Mutating a minibinder against a PRC-barrel protein

The target is a PRC-barrel domain-containing protein from Acidimicrobium ferrooxidans.

Target sequence: MIAMAWLVNERGRVLGTLDAAGPVIWHTEDSHGLLISTPIALWSGLGELGDALALALDRNGLVRSTVRLHPWRPRLVVAPWRIVVLPRALWHDAPPSAGDRLEVRR

Starting binder: HIPVEFSEDMSIDEVRALAERVARRFYPDDPENARIAIDAVVKFFKNGDYDLVREALEQMAAQ

Co-folded model of the target and the binder:
């Protein structure tokens, strides 16, 4: 059973739930984001993928960088600590950006 | 910023050494994550996925 997690911003607002995923991403859903099990991930560009944003987090929850992810375009993402992938459905008014501080809560 | 001097002509040992230098700076207190990243770079190189090698090294070096 893969544990569900919550992505929370510095104001305490839940941005969405996260499901665990491996280092190669073939599938995304609009209902939740992904918490990648490794600090490096391949967005395959194949399978059932939609538009998404990868957040490269450090140990303090700081978003060090973001990577826009698109269908049919493979991309590699590397993070100092954790990678979170958010589908467009979870961006709300504005997706997280570099410099934002987030928490992955279990 | 660390200059990334990757070439497709490198040996596996040269690629591993480069990946180790870059990953040690990117993961200074996390040897497990450094190892995972190094192994991934070497695997991409062995597979001939040179654009992925370059992208990984550049993202780690950007810090």
């Amino acid at each position: 059973m893969i544990a569900m997690a919550w992505l929370v911003n510095e104001r305490g607002r839940v941005l969405g739930t996260l499901d665990a995923a491996g280092p190669v991403i073939w599938h995304t859903e609009d209902s939740h984001g992904l918490l990648i099990s490794t600090p490096i991930a391949l967005w395959s560009g194949l399978g059932e993928l939609g538009d998404a944003l990868a957040l490269a987090l450090d140990r303090n929850g700081l978003v060090r960088s973001t990577v826009r992810l698109h269908p049919w375009r493979p991309r590699l993402v590397v993070a100092p600590w954790r990678i979170v992938v958010l589908p467009r459905a979870l961006w709300h008014d504005a997706p997280p950006s570099a410099g934002d501080r987030l928490e992955v809560r279990r | 910023h660390i200059p990334v001097e990757f070439s497709e002509d490198m040996s596996i040992d040269e690629v591993r050494a480069l990946a180790e230098r870059v990953a040690r700076r990117f993961y200074p207190d996390d040897p497990e994550n450094a190892r995972i990243a190094i192994d991934a770079v070497v695997k991409f190189f062995k597979n001939g996925d040179y654009d992925l090698v370059r992208e990984a090294l550049e993202q780690m070096a950007a810090q």

All structures and outcomes here are computed predictions, not measurements.

What happens when the binder is mutated from N to V at position 33? The mutation is predicted to be damaging. N33, in the second helix, rests against target P39, while the variant has no reliable placement on the target. Valine's branched side chain may fit this helical site poorly.

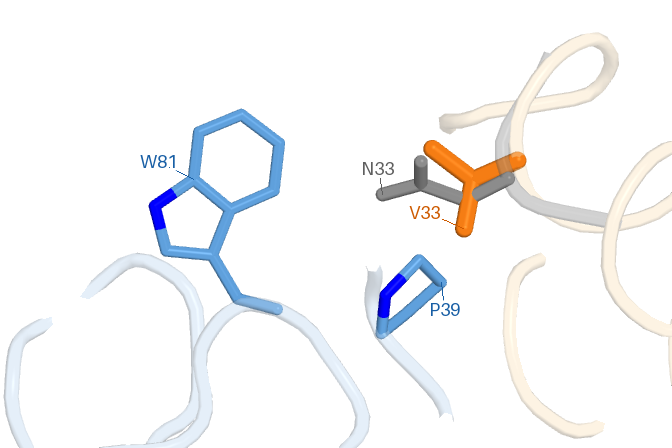
N to V at position 33, overlaid on the earlier pose, with the old side chain gray, the new one orange and target P39 and W81 blue. The close-ups each come from a single predicted structure, whose polar contacts are dashed; only those that persist from model to model count as bonds in the text.

How does E to V at position 55 fare together with M to F at position 60? The pair is predicted to destabilize the complex. In the binder's third helix, E55 forms a salt bridge with target R75, touches L76 and hydrogen-bonds to its backbone, while M60 lies against target V78. The variant's binding mode is uncertain, and neither mutation can be singled out from this result.

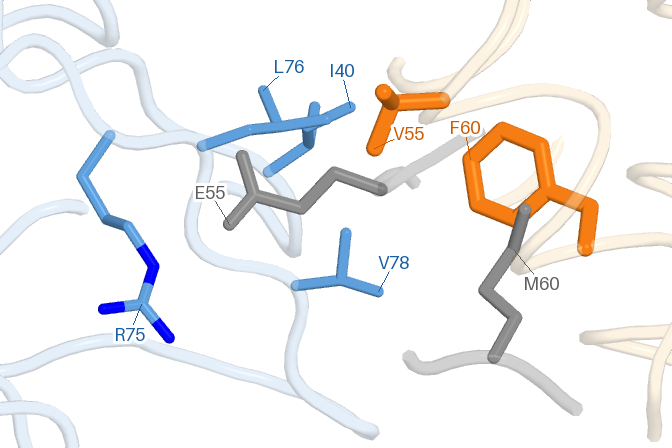
E to V at position 55 and M to F at position 60, with target I40, R75, L76 and V78.

What does Q to Y at position 63 do? It is predicted to be tolerated, with essentially no change. The binder's terminal Q63 only grazes target R64, whereas tyrosine lies against R64, S65 and P80 and hydrogen-bonds to S65. The added contacts bring no clear benefit, so the starting binder is kept.

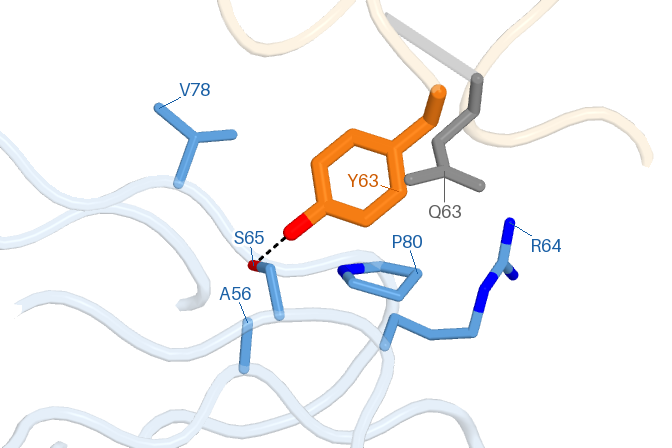
Q to Y at position 63, near target R64, S65 and P80.

What about E to M at position 55? This is a predicted loss, and the model cannot place the variant with confidence. Methionine keeps a long side chain but cannot form the salt bridge with target R75, which suggests that the charge matters.

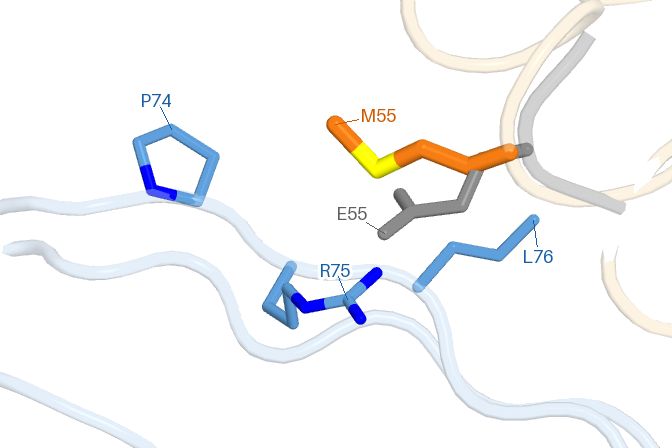
E to M at position 55, beside target P74, R75 and L76.

How does M to F at position 60 behave alone? It is predicted to be harmful, leaving the binding mode unresolved. Flexible methionine can adapt to target V78, and a rigid ring may be harder to accommodate.

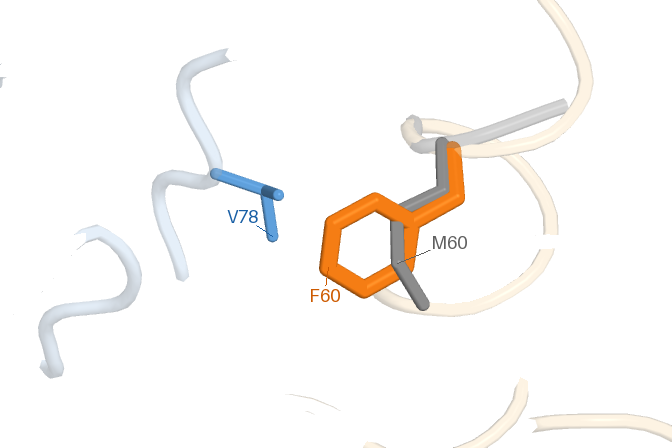
M to F at position 60, overlaid on the earlier pose near target V78.

What follows from Y to L at position 27? The variant is predicted to bind more weakly and finds no dependable pose. Y27, in the first helix, sits against target P39 and P80 and hydrogen-bonds to the backbone of A79. Leucine offers neither an aromatic face for the prolines nor a hydroxyl group.

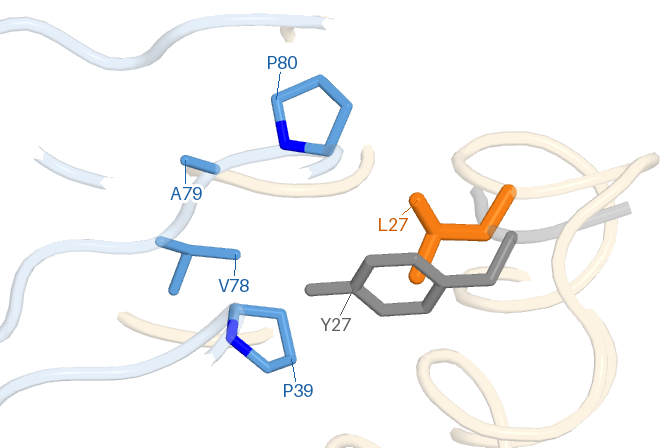
Y to L at position 27, with target P39, V78, A79 and P80.

What is the effect of A to G at position 56? It is predicted to be harmless but no improvement, and is not kept. Both residues only brush target L76 and V78, so the methyl group seems to contribute little. Binder E55 adds some packing against target R75.

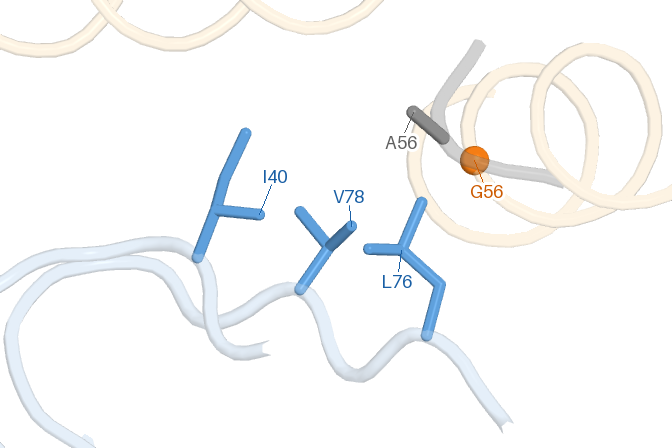
A to G at position 56, near target I40, L76 and V78.

How does the complex respond to D to L at position 30? The mutation is predicted to destabilize it, and no trustworthy pose emerges. D30, in a binder loop, forms a salt bridge with target R59. Leucine is similar in shape but uncharged, so losing that pairing is the likely cause.

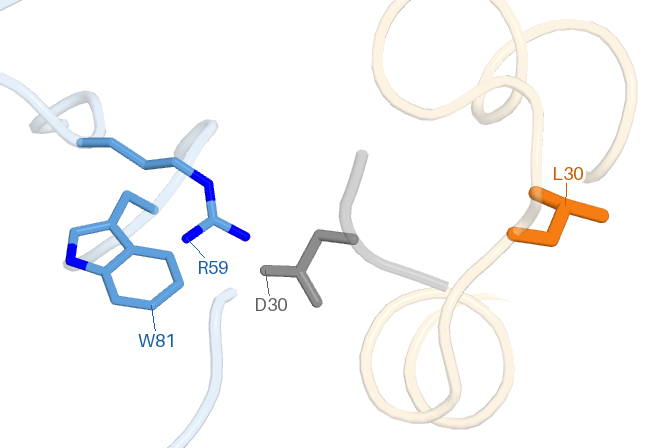
D to L at position 30, overlaid on the earlier pose near target R59 and W81.

What happens with R to K at position 35 plus L to Y at position 52? The pair gives a large predicted gain and becomes the best design so far. Neither residue at binder position 35 keeps a steady hold on the target. Y52, in the third helix, meets target L42 as leucine did. Its broader ring may cover this hydrophobic patch better, but neither mutation is tested alone.

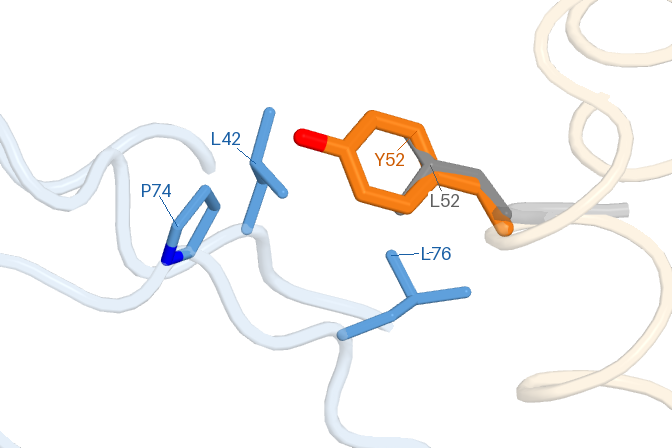
L to Y at position 52, with target L42, P74 and L76.

On this new background, how does N to V at position 33 fare with E to I at position 55? The combination is predicted to be severely damaging, with no reliable placement. It replaces the residue resting on target P39 and removes the charge that pairs with target R75. Both positions resisted hydrophobic replacements earlier, though their shares here cannot be separated.

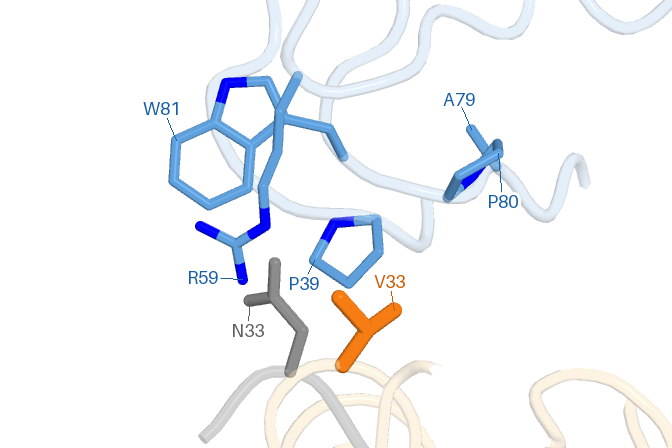
N to V at position 33, with target P39, R59, A79, P80 and W81.

What does F to I at position 44 do? The variant is predicted to bind far more weakly, and its pose is uncertain. F44 reaches from the second helix to target L76. Isoleucine is also hydrophobic, but may be too short to span that gap.

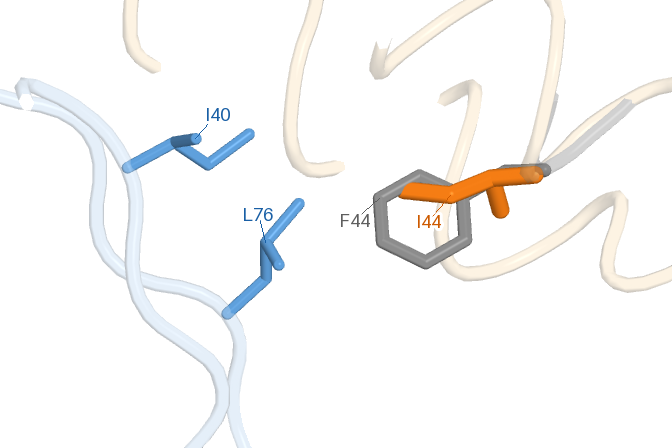
F to I at position 44, overlaid on the earlier pose near target I40 and L76.

What about P to A at position 28? It is predicted to be advantageous and joins the best design so far. Neither residue makes lasting contact with the target, so the contacts do not explain the result. Alanine might let the loop between binder Y27 and D30 settle more easily.

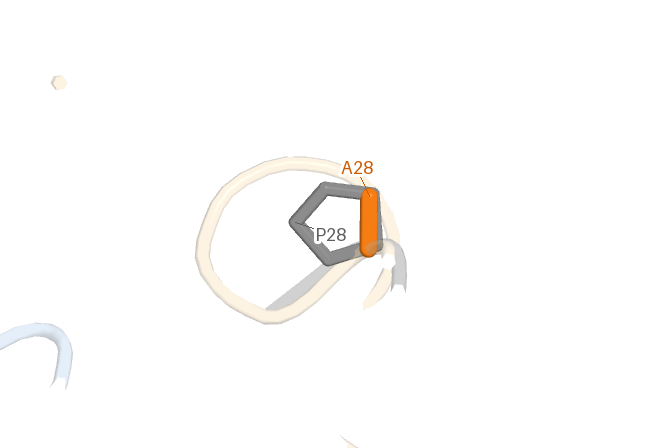
P to A at position 28, with no target residue close enough to draw.

With A28 in place, what is the effect of Y to L at position 27? It is predicted to be harmful. Tyrosine contacts target P39, A79 and P80 and hydrogen-bonds to the A79 backbone, while leucine holds none of them steadily. Binder D29 gains a salt bridge with target R64, but like charges also draw together: binder R25 with target R64, and binder D29 with target D58. Both results at this position point to a need for tyrosine's ring, its hydrogen bond, or both.

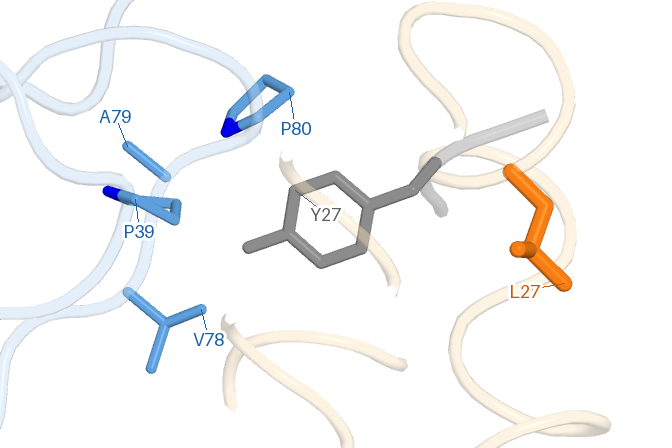
Y to L at position 27, beside target P39, V78, A79 and P80.

How does Y to V at position 52 fare? It is a large predicted loss, and the binding mode becomes unclear. In the best design so far, Y52 covers both L42 and L76 of the target. Valine, smaller even than the original leucine, probably cannot fill that space.

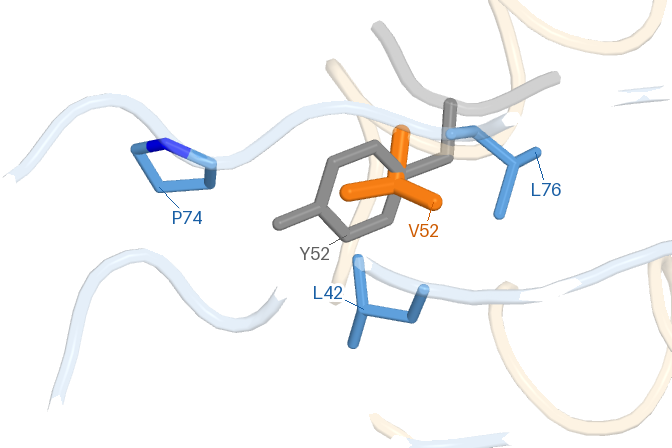
Y to V at position 52, with target L42, P74 and L76.

What follows from F to L at position 26? The mutation is predicted to stabilize the complex and is carried forward. F26, in the first helix, lies against target V78, A79 and P80, while leucine keeps only P80. However, binder Q63 gains backbone hydrogen bonds involving target R64 and V78 and packs against S65. The smaller side chain may leave room for the binder's tail to settle.

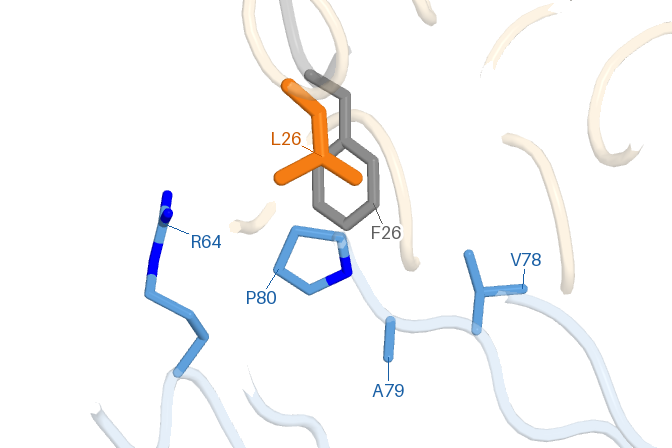
F to L at position 26, with target R64, V78, A79 and P80.

What does F to Q at position 44 do? It is predicted to be damaging. Polar glutamine does not maintain phenylalanine's contact with target L76, and packing is also lost between binder Y27, A40 and Y52 and target A79, I40 and L42, respectively. Binder N33 gains a hydrogen bond to the target W81 backbone and binder A37 meets I40, apparently without compensating. Since isoleucine also fares badly, the site seems to need a large hydrophobic side chain.

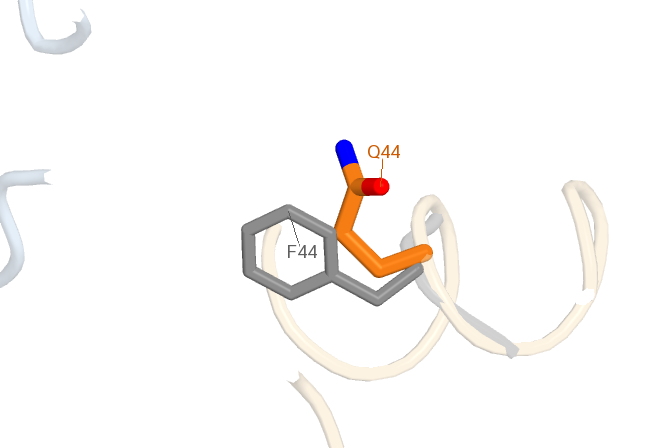
F to Q at position 44, with the old binder overlaid on the new pose and no target residue close enough to draw.

The best design overall carries F to L at position 26, P to A at position 28, R to K at position 35 and L to Y at position 52. It has a confidently modelled interface and is predicted to bind much more tightly than the starting binder.

Final binder: HIPVEFSEDMSIDEVRALAERVARRLYADDPENAKIAIDAVVKFFKNGDYDYVREALEQMAAQ

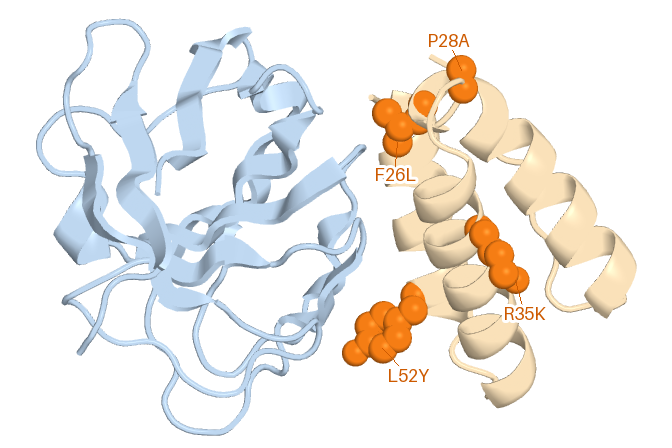
The final complex, with the target pale blue, the binder pale orange and the mutated side chains as orange spheres.

For this target, the predictions favor aromatic side chains at three binder positions: Y27 against target P39, A79 and P80, F44 against L76, and Y52 against L42. They also favor acidic residues at binder positions 30 and 55, paired with target R59 and R75. Binder N33 and I36 against target P39, A40 against I40, and Q59 hydrogen-bonding to the L76 and V78 backbone complete the main interface, although of these only N33 is tested.

Added bulk is not favored everywhere: leucine outperforms phenylalanine at binder position 26, as does methionine at 60, and tyrosine at 63 brings no clear gain. Alanine is preferred to proline at 28, despite making no steady contact. The predictions argue against shrinking the three aromatic residues, replacing either acid with a hydrophobic residue, or placing valine at position 33.